# Side-chain variants of a minibinder against a bacterial CMP/dCMP deaminase

The target was a bacterial zinc-binding CMP/dCMP deaminase.

Target sequence: MLSDQNFINIAQELATASKCVSKQVGAVIVKDGRILSTGYNGTPAGFTNCCDHWNGEYTPDHHEWSKTYEIHAEMNAIIWAARKGISIEGASIFVTLEPCSECSKNLIASGIKRIVYAKEYEHTHSDTISKFIKDNGVSIEQLAPKV

Starting minibinder: SLLANRDPNETPGERESDRELRRALIRVLRENQDDPEDFKAALANMTGEDIKDPAEAIRRARRILQ

In silico complex, binder last:
Amino acid sequence: MLSDQNFINIAQELATASKCVSKQVGAVIVKDGRILSTGYNGTPAGFTNCCDHWNGEYTPDHHEWSKTYEIHAEMNAIIWAARKGISIEGASIFVTLEPCSECSKNLIASGIKRIVYAKEYEHTHSDTISKFIKDNGVSIEQLAPKV
Amino acid sequence: SLLANRDPNETPGERESDRELRRALIRVLRENQDDPEDFKAALANMTGEDIKDPAEAIRRARRILQ
């Protein structure tokens, strides 16, 4: 079977497809050694992407635009599986950035049982989010990518 | 598999994601040619099949790598 490190490295490669000016995030959903779905953060297909709209600058207005129109890598992976009729119940997700609270709720609700992330997301509530995930029977751990 | 079902009329964003996935899996396949378990796992993810016959696995990998 491919290792957890292999899947994190694959998620990193997927992140390079993201057109976001502030963050490039990739996600891979795996069960029984098989990749079930992938995702990266961005606007829906056919919509204006981040780099075309904001000319490369991160501003408070860009932050609000992103909250409105961009979909996180984790959610894109869940939605793609749903569109293809692929069950992710009991699967693992490998993601390049620690999930925010909103994505964490959706991952738990989708039936994901294991979360592996590469980089910590810089915010004051990481321990609270980790406890919430664990209290719902989902494991979460950090695994930095190797070169 | 995601790779085996690629639609040539898919949107550019979808196709870029598949290209990155394929590139990453090809890298795993090439780097693990001396490790039969990782080789088989990478091939299974690319083809959507668990190819049991070693000779068939090698033939499929040669087509993918060339």

Binding was never measured, and every structure and outcome described here came from computational prediction.

## Round 1: E10I

The first swap, E10I, replaced a binder loop glutamate that grazed the target's Trp80 and Lys84. It was predicted to be tolerated without benefit, and the starting design remained the incumbent. Ile10 found no lasting partner, which suggested that this side chain contributed little to the interface.

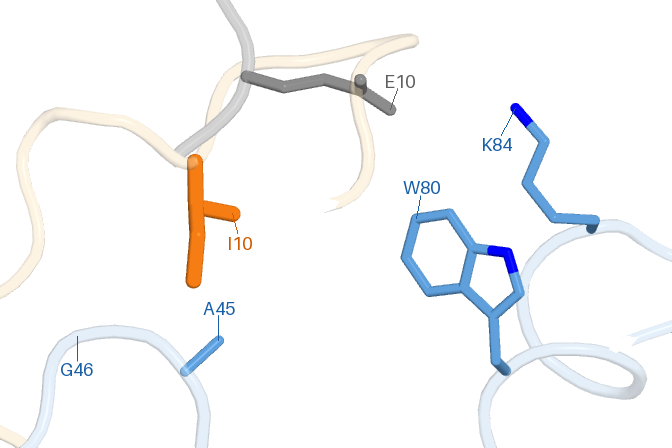
The E10I swap, with the old side chain in gray, the new one in orange and target residues Ala45, Gly46, Trp80 and Lys84 in blue. Here and below, any dashes link polar atoms that lie close in one sampled model; the description keeps to bonds found in a majority of the models.

## Round 2: E20I

In the binder's first helix, E20I replaced a glutamate lying against the target's Leu14 and Ala17. The variant was expected to be a far stronger binder and became the incumbent. Ile20 kept both contacts and added target Glu13, while the backbone of binder Asn9 gained a hydrogen bond to target Arg83. Removing a charge from a nonpolar patch probably lowered the cost of excluding water.

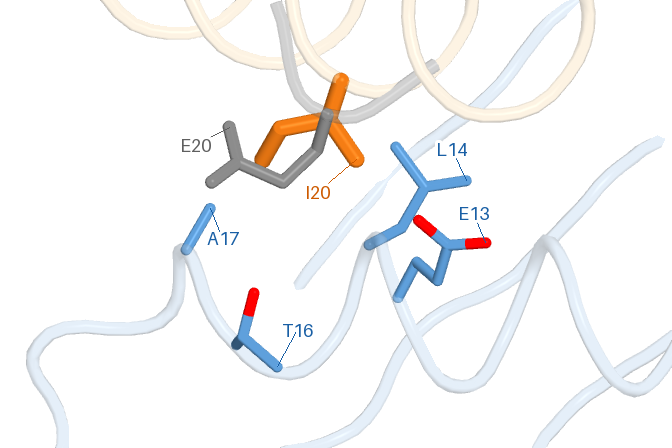
E20I beside target residues Glu13, Leu14, Thr16 and Ala17.

## Round 3: I20T

I20T put a smaller, more polar residue where isoleucine met the target's Glu13, Leu14 and Ala17. Predicted affinity was essentially unchanged, so Ile20 stayed. Thr20 touched Glu13 and Leu14 but not Ala17. Both side chains are uncharged and β-branched, which may have mattered more than covering the whole patch.

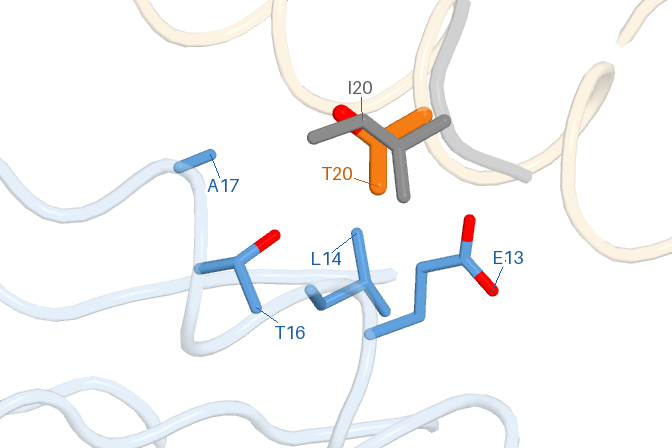
I20T with target residues Glu13, Leu14, Thr16 and Ala17.

## Round 4: R27P

Binder Arg27, in the first helix, formed a salt bridge with target Glu13 before the swap R27P. The change was expected to reduce affinity and was not kept. Pro27 made no stable contact, and binder Asn9 lost its bond to target Arg83. Besides removing the charge pair, proline may have strained the helix, since it lacks a backbone amide hydrogen.

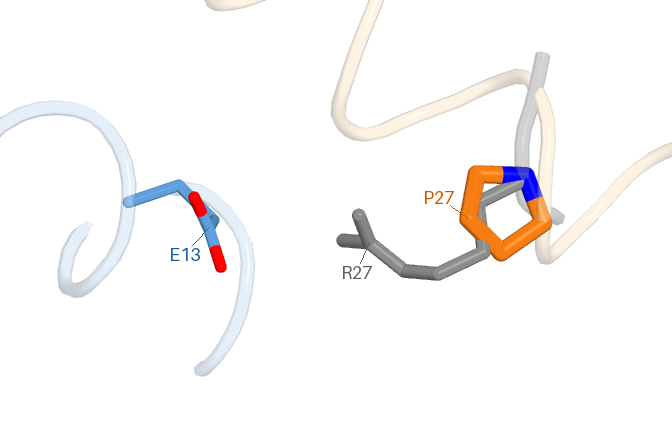
R27P and the target's Glu13.

## Round 5: N9D

N9D placed a negative charge on the binder loop residue whose backbone bonded to target Arg83. The result was expected to be a weaker binder, and the incumbent stood. Asp9 lost that bond, and the salt bridge from binder Glu14 to Arg83 also disappeared. Because the original contact used the backbone, the new side chain probably acted indirectly, by shifting the loop.

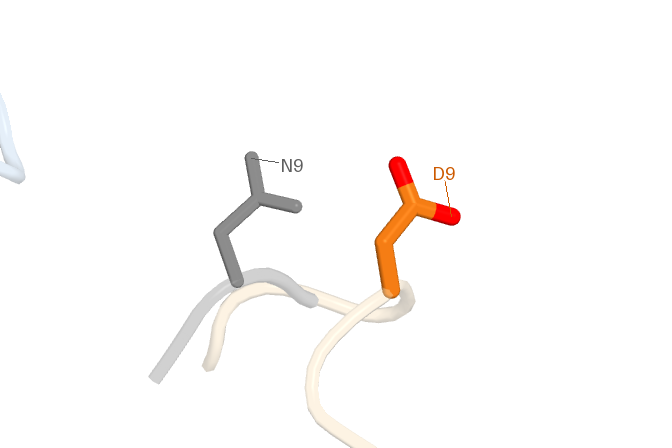
N9D, with the old binder laid onto the new pose and no target residue near enough to draw.

## Round 6: N45D

In the binder's second helix, N45D altered an asparagine that hydrogen-bonded to the target backbone at Gly33 and Ile35 and rested against Arg34 and Ile35. This swap was predicted to be severely damaging and was discarded. Asp45 preserved the packing and the Ile35 bond but lost the bond to Gly33. An amide can both donate and accept hydrogen bonds, whereas a carboxylate only accepts, so a target carbonyl was probably left unsatisfied.

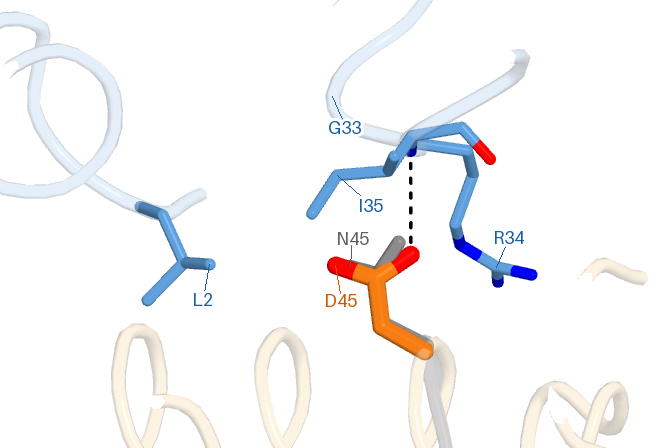
N45D among target residues Leu2, Gly33, Arg34 and Ile35.

## Round 7: R27S

R27S exchanged the binder arginine paired with target Glu13 for a short polar residue. Affinity was expected to fall, and Arg27 was retained. Ser27 had no steady partner, and new contacts elsewhere, including a salt bridge from binder Asp7 to target Lys84, did not compensate. The setback shared by serine and proline pointed to the missing Glu13 salt bridge as a common cause.

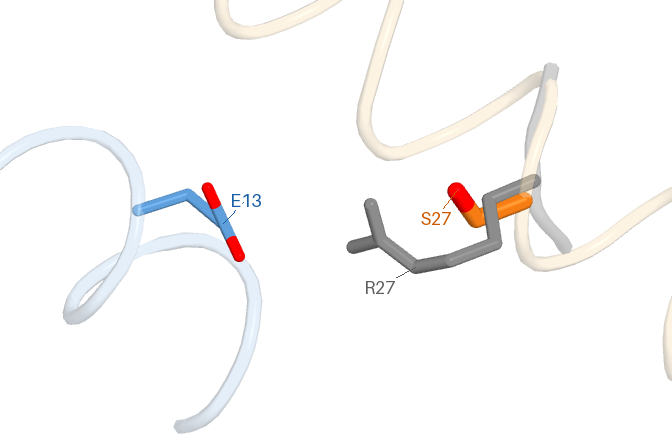
R27S and the target's Glu13.

## Round 8: A24G

A24G removed the methyl group with which binder Ala24, in the first helix, touched target Ile10. The swap was predicted to be damaging and was dropped. Gly24 only brushed Ile10, and the binder's loop lost contacts with target Arg83 and Ala45. Reduced nonpolar packing and glycine's tendency to loosen helices could both have contributed.

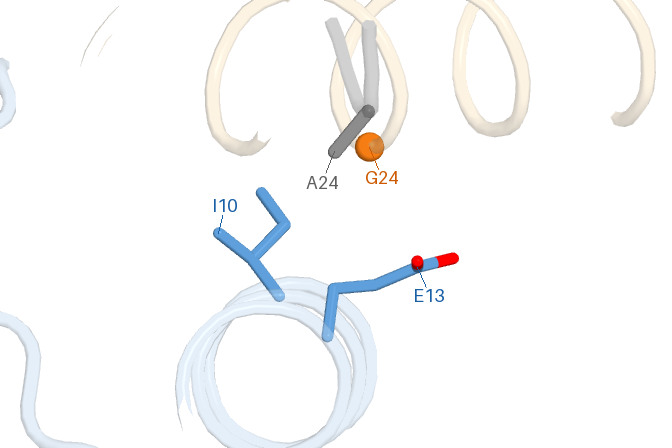
A24G near target residues Ile10 and Glu13.

## Round 9: D50Q

Binder Asp50, a loop residue in marginal contact with target Arg34, became longer and neutral in D50Q. The variant was expected to be a much weaker binder and was set aside. It could not be placed reliably on the target, and the faint original contact did not explain so large an effect.

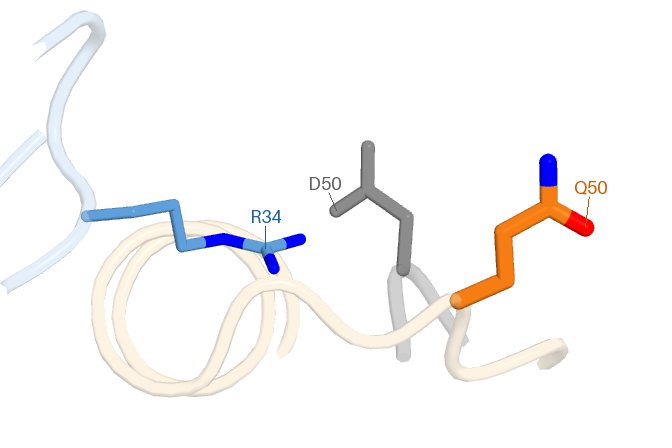
D50Q laid onto the earlier design's pose, beside target Arg34.

## Round 10: E37I

In the binder's second helix, E37I replaced a glutamate hydrogen-bonded to the backbone of target Met1. This was expected to reduce affinity, leaving the incumbent in place. Ile37 scarcely reached Met1, and the binder's loop lost its hold on target Arg83 and Ala45. A hydrocarbon side chain cannot supply the hydrogen bond, and this one apparently offered little packing in return.

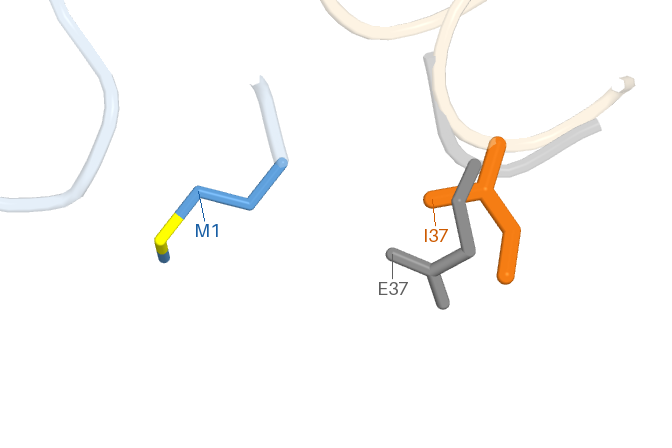
E37I next to the target's Met1.

## Round 11: D50S

D50S introduced a small hydroxyl side chain where the binder's loop aspartate skimmed target Arg34. It was predicted to be damaging, though less so than glutamine, and Asp50 stayed. Ser50 nevertheless formed a hydrogen bond to Arg34. Since both neutral replacements fared worse, aspartate may have provided longer-range attraction or shaped the loop, but the contacts did not settle this.

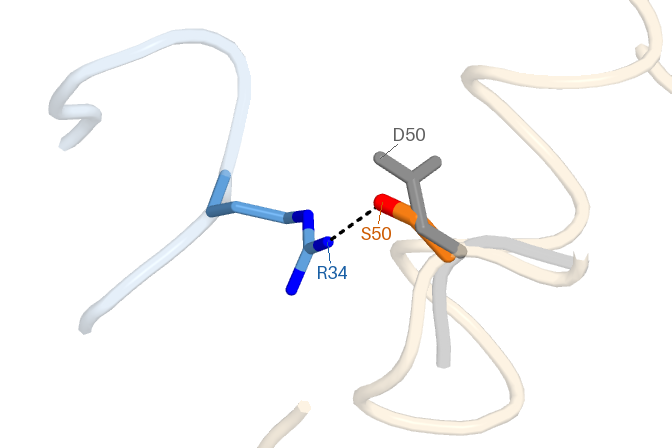
D50S next to the target's Arg34.

## Round 12: V28L

V28L lengthened a side chain in the binder's first helix that only just reached target Leu2. The swap was expected to enhance affinity and joined E20I in the new incumbent. Leu28 packed against the target's Leu2 and Asn6. Its extra reach probably closed a gap, and leucine also generally suits helices better than valine.

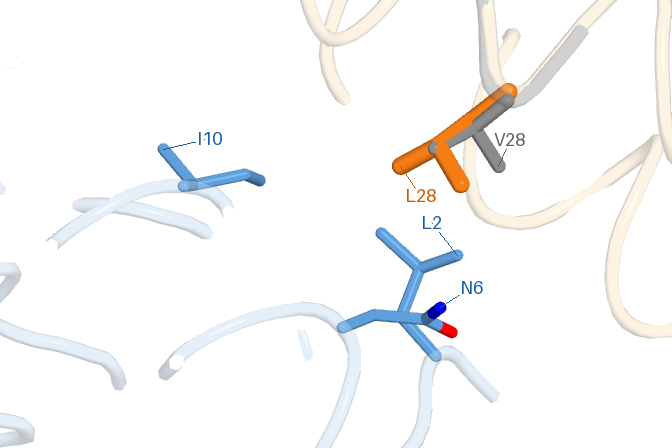
V28L with target residues Leu2, Asn6 and Ile10.

## Round 13: A41F

A41F introduced an aromatic ring into the binder's second helix, where alanine sat against target Met1 and Leu2. The variant was expected to be a weaker binder and was not carried forward. Phe41 met target Phe7 and Gly33 instead, while binder Ile20, Leu28 and Ala44 lost contact with target Ala17, Leu2 and Arg34, respectively. The ring seemed to have wedged apart surfaces that already fitted closely.

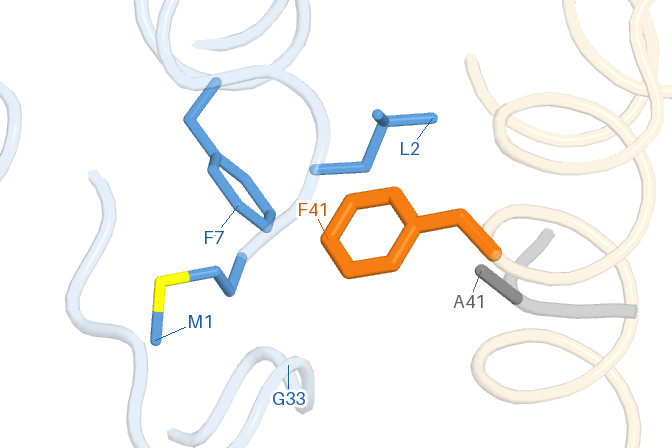
A41F among target residues Met1, Leu2, Phe7 and Gly33.

## Round 14: N45R

N45R substituted a long, positive side chain for the binder asparagine bonded to the backbone of target Gly33 and Ile35. A large loss of affinity was predicted, and the incumbent held. No dependable bound arrangement emerged. Arginine was probably too long to reproduce those bonds, and target Arg34 may also have repelled it.

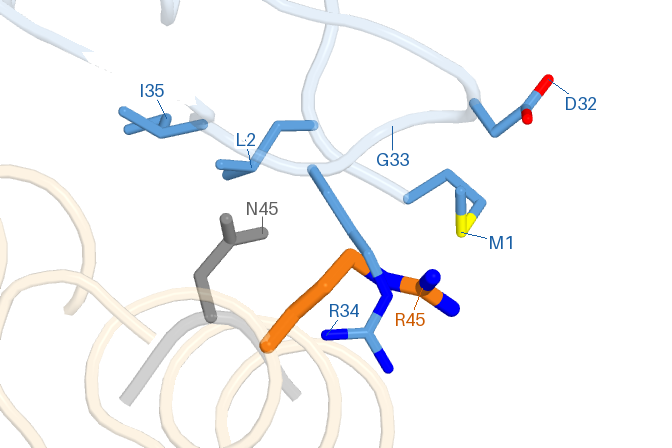
N45R with nearby target residues, including Asp32, Gly33, Arg34 and Ile35.

## Round 15: I20K

I20K brought a positive charge to the binder position covering target Glu13, Leu14 and Ala17. The swap was predicted to be highly damaging, so isoleucine remained. The model gave no trustworthy placement from which to read contacts. With glutamate and lysine both far behind isoleucine and threonine, the site appeared to disfavor long, charged side chains of either sign, despite the nearby Glu13.

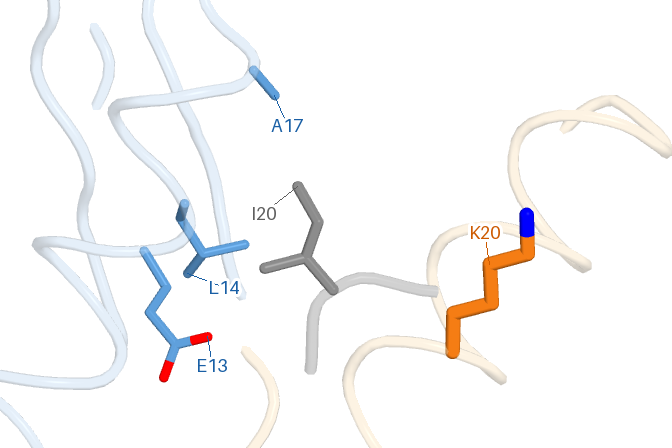
I20K laid onto the earlier design's pose, with target Glu13, Leu14 and Ala17.

## Round 16: N45Q

N45Q extended by one methylene the binder amide that engaged the target backbone at Gly33 and Ile35. It was expected to reduce affinity, less sharply than aspartate or arginine, and was rejected. Gln45 still bonded to and packed against Ile35, but lost the Gly33 bond and the contact with target Arg34. Together, these variants suggested that the site required both an amide and asparagine's length.

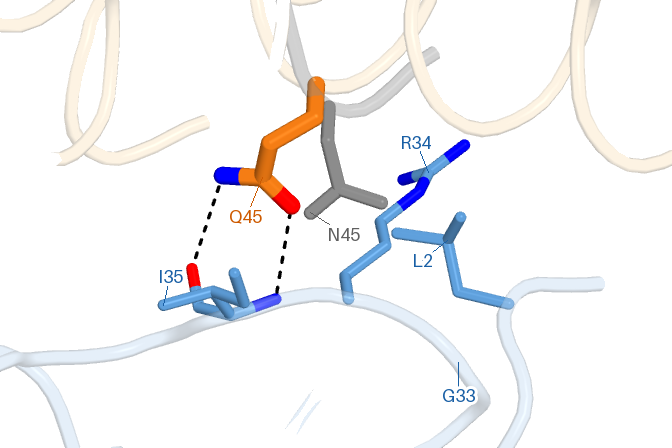
N45Q among target residues Leu2, Gly33, Arg34 and Ile35.

## Round 17: D18K

D18K reversed the charge of a residue in the binder's first helix that had no persistent target contact. The swap was predicted to be advantageous and was adopted. Lys18 lay against target Trp80, although binder Leu28 no longer touched target Asn6. Lysine's long aliphatic stem probably supplied packing beyond aspartate's reach, perhaps aided by attraction between its charge and the aromatic ring.

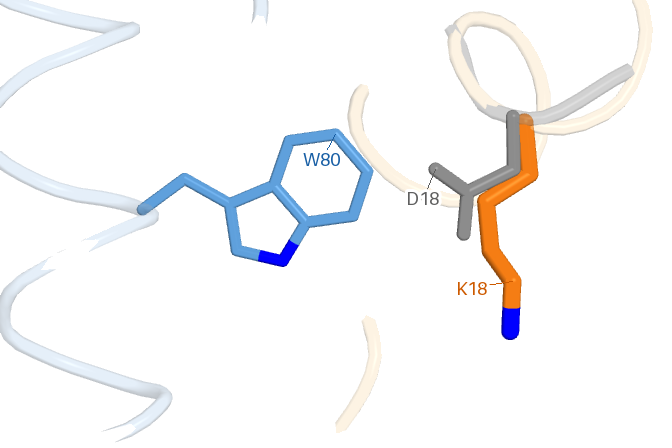
D18K beside the target's Trp80.

## The resulting design and the target's preferences

The best design combined E20I, V28L and D18K. Its interface was modelled with confidence, and it was expected to be a far stronger binder than the starting design.

Final sequence: SLLANRDPNETPGERESKRILRRALIRLLRENQDDPEDFKAALANMTGEDIKDPAEAIRRARRILQ

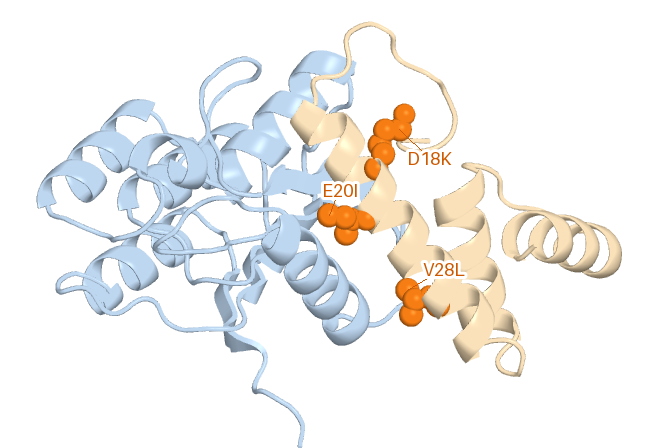
The final complex, with the target in pale blue, the binder in pale orange and side chains that differ from the start as orange spheres.

Along the binder's first helix, the predictions favored a compact, uncharged residue at position 20 against target Leu14, alanine over glycine at 24, and leucine at 28 to reach target Leu2. They also favored Arg27, which shared target Glu13 with binder Arg23, and lysine at 18 against target Trp80. In the second helix, they favored a small residue at 41, glutamate at 37 near target Met1 and, above all, asparagine at 45 to pair with the target backbone at Gly33 and Ile35. The binder's loops fared best with Asn9 and Asp50 intact.

The changes to avoid, by the same predictions, were charge at position 20, bulk at 41, proline or glycine at the first-helix sites tested, and loss of either Asn45 or Asp50.